# Mutating a minibinder against the RGS3 domain

The binder covers a largely polar surface on the RGS domain of mouse Regulator of G-protein signaling 3: a loop phenylalanine flanked by glutamates, a second loop rich in hydrogen-bonding groups, and a charged helical patch. Every structure and outcome here is computed, and none comes from a binding experiment.

Target sequence: SLEKLLLHKYGLEVFQAFLRTEFSEENLEFWLACEDFKKVKSQSKMAAKAKKIFAEFIAIQACKEVNLDSYTREHTKENLQSITRGCFDLAQKRIFGLMEKDSYPRFLRSDLYLDLINQKKMSPPL

Starting binder, 86 residues: SDEELFRLNNIAMRLSKAGRVRDAGGGTLSPEDERRLRPILAQIESADRLEYVMAQARILLAEHGVSPEAVDEIVAAFVRTWRRLQ

Folding the sequences together gives this model.
């Protein structure tokens, strides 16, 4: 599953490489930034990081803009008024779903994935 | 449907990213990036969907500062490649 793939360091790295070949690496970068955001303990650092993630991935004209529907984008923008650990959860779930339905099936058929499995015959991580 | 538009918007976003790489490279893509484009374009099943995706890609390219002339050239290249795949 995609969940299990992202828990393995080698699986994560190979999937990231695959997304670069498809011009969609921003999706995984966003997902990982959201994971790191949830680990932040300081409220001031959390607020600063939330604003940076929004500007980099979610805002109109963001340099690493990810594909979100207008409801999810507006919901996330509203969450910035009172930043909590969960403020990106909906957007993160949407982007995970996008990768799971679109990129992940193509990855499983890719040479990058097949090489990963063949190189690790004794312990396939997926 | 809303799900279909979301899918087509994702294709447009990926093409906009590829278009920005092309613009940064002086109007060309590497042969490797050209090969990577073909499967993305192949996901567009009809001329009507192509028209929608190209309209969205134009908007995204303009938002990221690509000149109107470069946008025209980039979209024409995408359309030519798509036609060859048919």
């Amino acid at each position: 599953s995609l969940e299990k793939l992202l828990l393995h360091k080698y699986g994560l790295e190979v999937f990231q490489a695959f997304l670069r070949t498809e011009f969609s690496e921003e999706n995984l970068e966003f997902w990982l930034a959201c994971e790191d955001f949830k680990k932040v303990k300081s409220q001031s650092k959390m607020a600063a990081k939330a604003k940076k993630i929004f500007a980099e991935f979610i805002a109109i004209q963001a340099c690493k803009e990810v594909n979100l529907d207008s409801y999810t984008r507006e919901h996330t923008k509203e969450n910035l008024q009172s930043i909590t650990r969960g403020c990106f959860d909906l957007a993160q779930k949407r982007i995970f779903g996008l990768m799971e339905k679109d990129s992940y099936p193509r990855f499983l058929r890719s040479d990058l994935y097949l090489d990963l499995i063949n190189q690790k015959k004794m312990s396939p991580p997926l | 449907s809303d799900e279909e538009l979301f899918r087509l918007n994702n294709i447009a976003m990926r093409l906009s990213k590829a278009g920005r790489v092309r613009d940064a490279g002086g109007g060309t893509l590497s042969p490797e990036d050209e090969r990577r484009l073909r499967p993305i374009l192949a996901q567009i099943e009809s001329a009507d969907r192509l028209e929608y995706v190209m309209a969205q890609a134009r908007i995204l390219l303009a938002e990221h500062g690509v000149s109107p002339e470069a946008v025209d050239e980039i979209v024409a290249a995408f359309v030519r490649t798509w036609r060859r795949l048919q």

Binder helix 1 spans the site, reaching target F23, E65, N67 and D102. Helix 2 lies against target T21 and F23, and helix 3 meets target Q61. Each design mutates the incumbent, the best binder so far.

## Design 1: F6L/M13H/R14E

F6L/M13H/R14E is predicted to destabilize the complex severely. No reliable pose emerges, so the new contacts are unknown. Binder R14 originally forms salt bridges with target E22 and D102, which a glutamate would plausibly repel, but the other mutations may contribute.

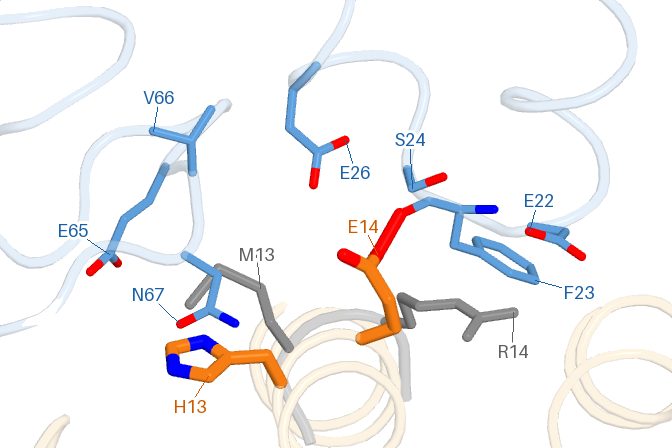
R14E and M13H near target E22, F23, E65 and N67, with old side chains gray, new ones orange and target residues blue. Dashes in these pictures mark polar contacts in a single prediction; only those that persist from model to model count as bonds in the text.

## Design 2: F6T/D33W

F6T/D33W is expected to hurt badly. In the incumbent, binder F6 rests against target N67, L68 and L98, and binder D33 against target F23. The mutant cannot be placed with confidence, leaving both the lost phenyl ring and the bulky tryptophan as possible causes.

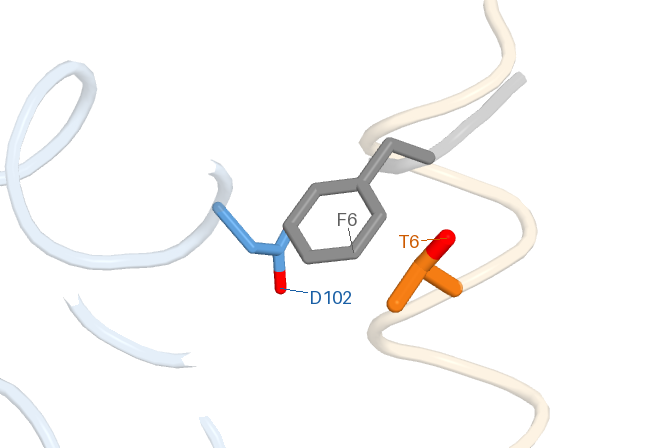
F6T and target D102, with the old binder laid onto the new pose.

## Design 3: M13V/E63Y

With M13V/E63Y, the modelled interface deteriorates sharply. The shorter valine keeps target N67 but loses E65, while the tyrosine meets target I60 and Q61. Binder F6 also lets go of target N67 and L68, suggesting that helix 1 sits less well on this loop.

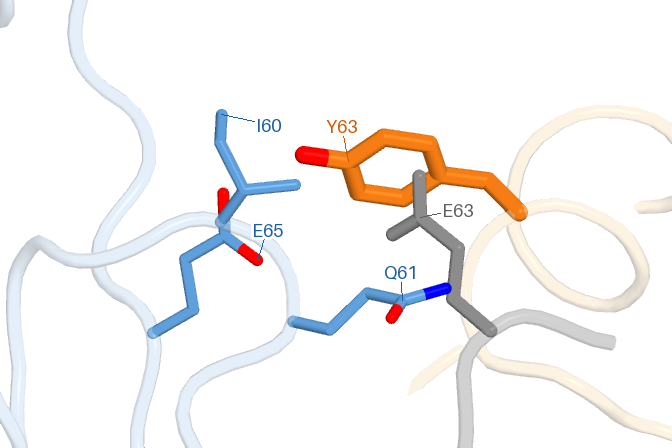
E63Y beside target I60, Q61 and E65.

## Design 4: S16A/D23E/E63R

S16A/D23E/E63R leaves predicted stability about the same, and the start remains the incumbent. Binder positions 16 and 23 have no lasting target contact before or after. The arginine touches target Q61 and removes a negative charge near target E65, without evident net benefit.

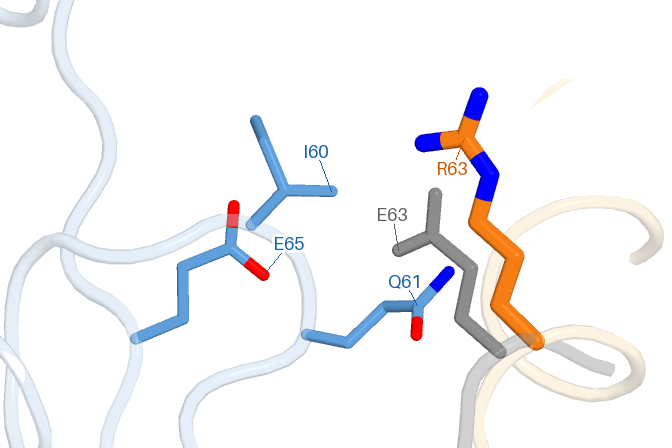
E63R beside target I60, Q61 and E65.

## Design 5: A18V/R36H

A18V/R36H is predicted to stabilize the complex and becomes the incumbent. The partners stay the same: target F23 for binder position 18, and target T21 for position 36. Valine may cover the phenyl ring better than alanine, but the contacts do not reveal which mutation matters.

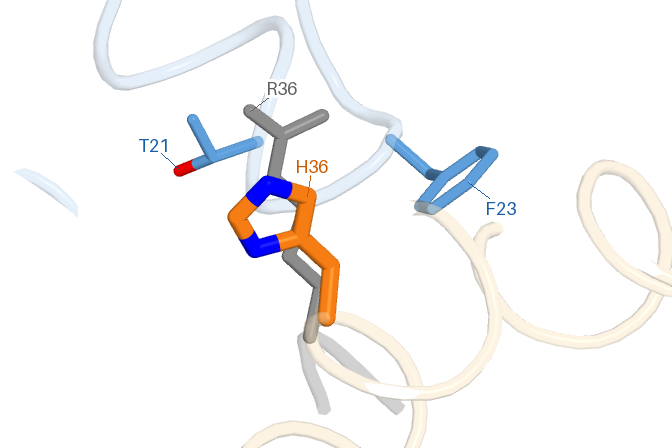
R36H near target T21 and F23.

## Design 6: M13Y/H36T/H64I

The modelled interface deteriorates greatly under M13Y/H36T/H64I, and the pose becomes uncertain. Beforehand, binder M13 lies along target E65, V66 and N67, binder H36 touches target T21, and binder H64 hydrogen-bonds to target E65. Isoleucine cannot make that side-chain bond, which is one possible explanation.

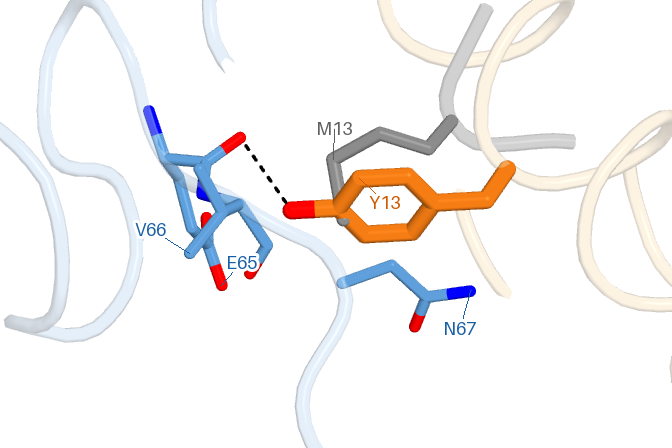
M13Y near target E65, V66 and N67.

## Design 7: F6T/M13Y/E63N

F6T/M13Y/E63N is expected to help slightly and is carried forward. The tyrosine keeps methionine's loop contacts and adds a hydrogen bond to target E65. The asparagine removes a like charge near that glutamate while retaining a backbone hydrogen bond with target Q61. These gains may offset the small threonine, which only grazes target N67 and L98.

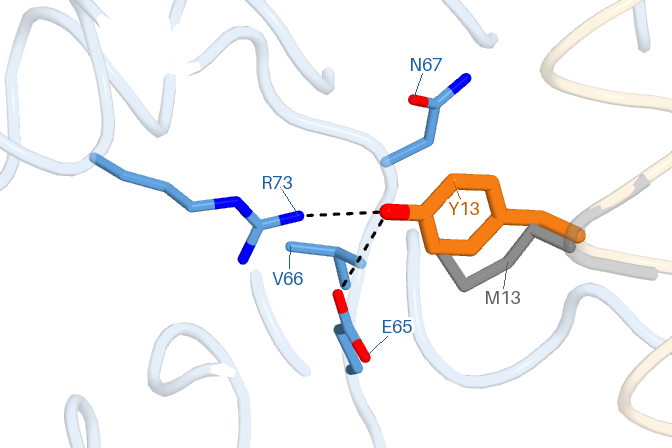
M13Y with target E65, V66, N67 and R73.

## Design 8: Y13M/R49E

Y13M/R49E makes little predicted difference and is not kept. Methionine still covers target E65, V66 and N67, though without the hydrogen bond to E65, and binder position 49 stays out of contact. The tyrosine hydroxyl therefore appears dispensable.

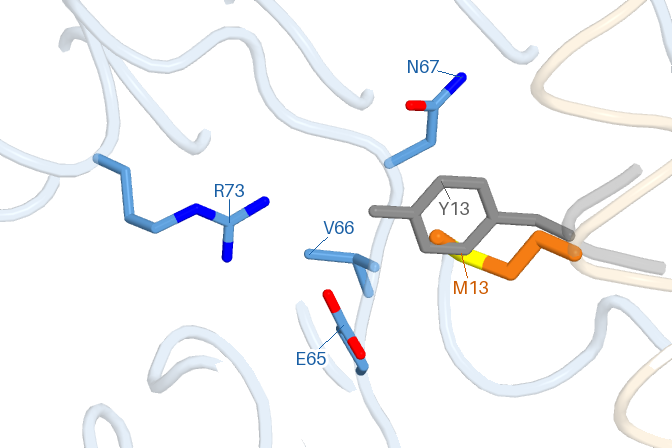
Y13M with target E65, V66, N67 and R73.

## Design 9: P39R/N63R/H64R

P39R/N63R/H64R is predicted to destabilize the complex. Binder R64 gains a salt bridge with target E65 and hydrogen bonds to the backbone of target Q61 and A62. Binder R63 keeps the backbone bond with target Q61, and binder R39 skims target T21 and E22. Losses elsewhere may outweigh these gains, including the bond from binder R20 to the target C63 backbone.

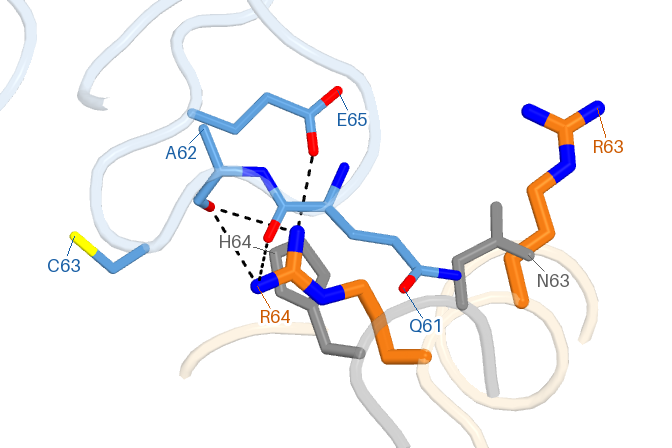
H64R and N63R beside target Q61, A62, C63 and E65.

## Design 10: H36N/L60R/H64R

H36N/L60R/H64R is expected to hurt substantially. The asparagine trades target T21 for F23, binder R60 hydrogen-bonds to target N67, and binder R64 pairs with target E65. Meanwhile, binder R14 and D33 both lose target F23. New polar contacts may be poor compensation for uncovering that ring.

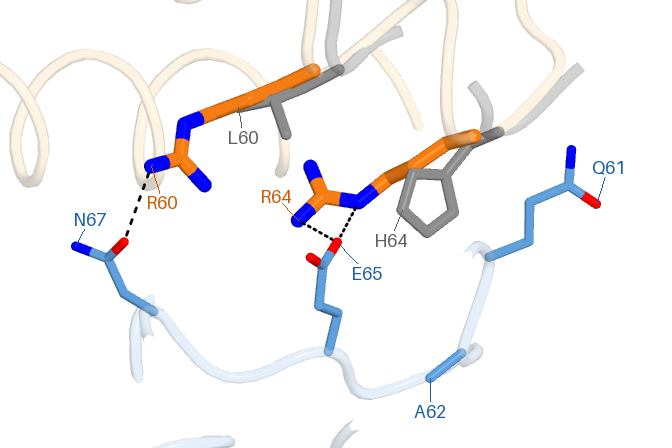
H64R and L60R near target Q61, A62, E65 and N67.

## Design 11: Y13M/A76S/R80E

After Y13M/A76S/R80E, the modelled interface is about as good as before, and the incumbent stands. Neither helix 4 position engages the target. Methionine retains target E65 and N67, again suggesting that tyrosine's hydrogen bond adds little.

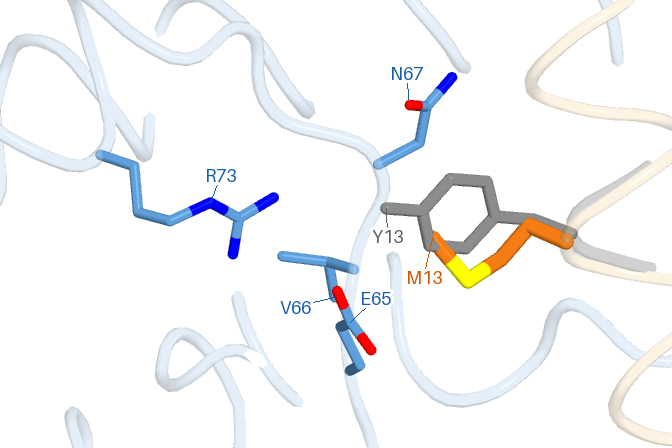
Y13M alongside target E65, V66, N67 and R73.

## Design 12: N10D/Y13M

N10D/Y13M is expected neither to help nor to hurt appreciably, and is set aside. The aspartate replaces a hydrogen bond to target D102 with a close like charge, while methionine still covers the loop. New hydrogen bonds elsewhere, such as binder K17 to the target F23 backbone, may compensate.

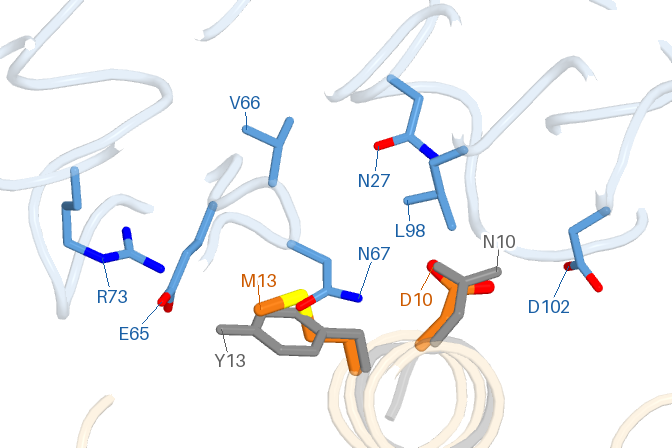
Y13M and N10D with target residues including E65, N67, L98 and D102.

## Design 13: T6I/R20L/H64Y

A large destabilization is predicted for T6I/R20L/H64Y, with no dependable pose. In the incumbent, binder R20 hydrogen-bonds to the target C63 backbone and binder H64 to target E65. Leucine has no side-chain donor and tyrosine has a different reach, so the hold on this loop may suffer, although no mutation is isolated.

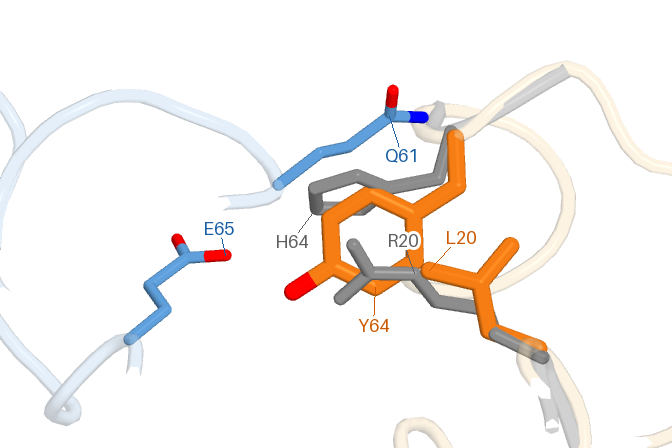
H64Y and R20L with target Q61 and E65, the old binder laid onto the new pose.

## Design 14: D33L/H36Y

With D33L/H36Y, the modelled interface deteriorates markedly. Both new side chains touch target F23, and the tyrosine also keeps target T21. However, binder R14 loses target F23 and S24. Extra bulk on helix 2 may crowd the arginine out of its place.

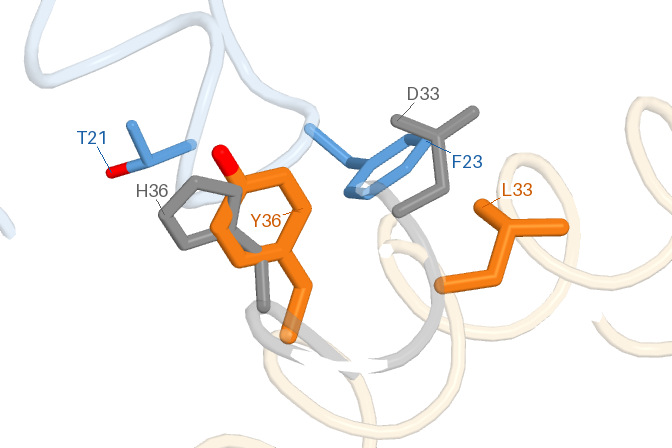
H36Y and D33L beside target T21 and F23.

## Design 15: N9R/H36N

With N9R/H36N, the modelled interface improves slightly, giving a new incumbent. Binder N9 only brushes target N67, whereas the longer arginine hydrogen-bonds to it. Binder N10 also bonds to target N67, giving up target L98, and the new asparagine keeps target T21. Better pairing with the target N67 amide is a plausible, unisolated cause.

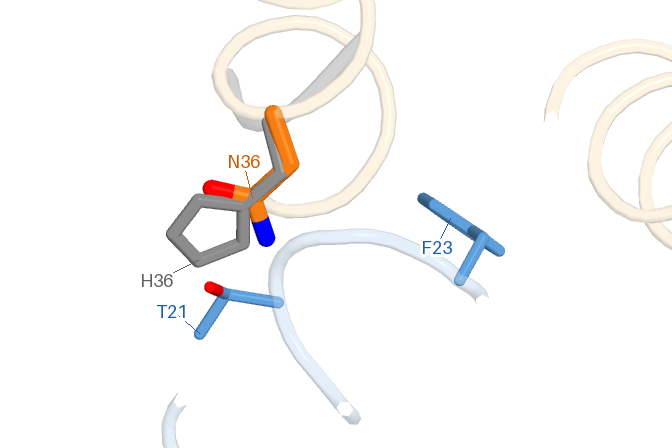
H36N beside target T21 and F23.

## Design 16: Y13M/D33N

Y13M/D33N is predicted to destabilize the complex strongly. Methionine still covers the loop, but binder N33 loses target F23, binder N36 loses target T21, and binder R9 approaches the like charge of target R73. Because Y13M is tolerated in the previous incumbent, D33N is the likelier cause. The contacts do not explain why so small a change matters.

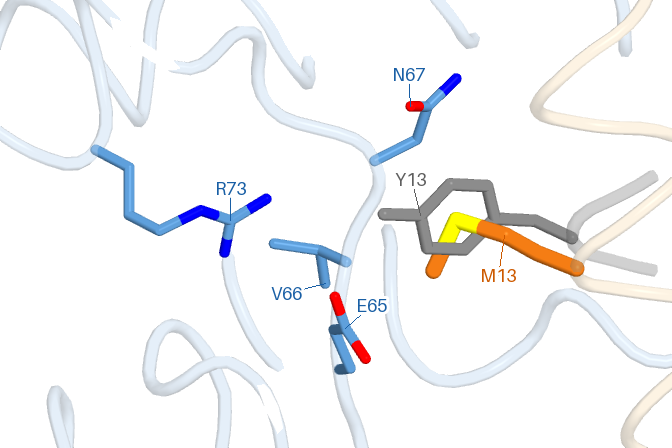
Y13M near target E65, V66, N67 and R73.

## The final binder

Design 15 is the best overall. It carries F6T/N9R/M13Y/A18V/R36N/E63N, and its confidently modelled interface improves greatly on the start.

Final sequence: SDEELTRLRNIAYRLSKVGRVRDAGGGTLSPEDERNLRPILAQIESADRLEYVMAQARILLANHGVSPEAVDEIVAAFVRTWRRLQ

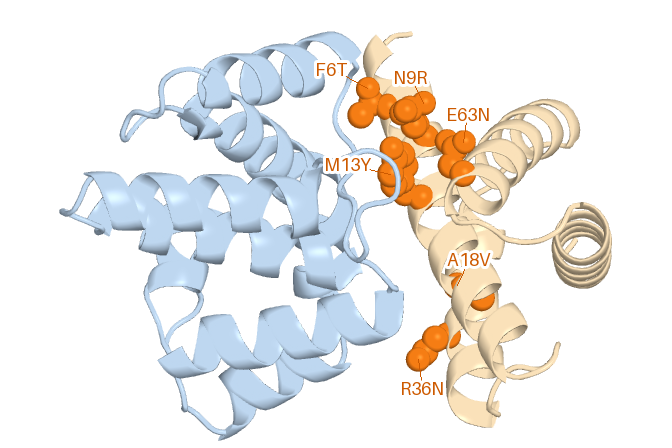
The final complex, with the target pale blue, the binder pale orange and side chains that differ from the start as orange spheres.

## What this target wants

The predictions favor surrounding target F23 with modest nonpolar side chains, binder V18 and I40, together with binder R14, K17 and D33. Positive charges at binder positions 14 and 17 suit target E22 and E26, while binder E3 pairs with target K101. Histidine or asparagine at binder position 36 can sit against target T21.

Along the target loop from Q61 to N67, the predictions favor a long side chain, tyrosine or methionine, at binder position 13. Hydrogen-bond donors flank it: binder R9 and N10 for target N67, binder R20 for the target C63 backbone, and binder H64 for target E65. Neutral asparagine fits binder position 63, and position 6 need not be aromatic.

The models argue against reversing the charge of binder R14, crowding target F23, or loading helix 3 with several arginines. Every design that replaces binder D33 or H64 also fares worse, though always alongside other mutations, so keeping both is the cautious choice.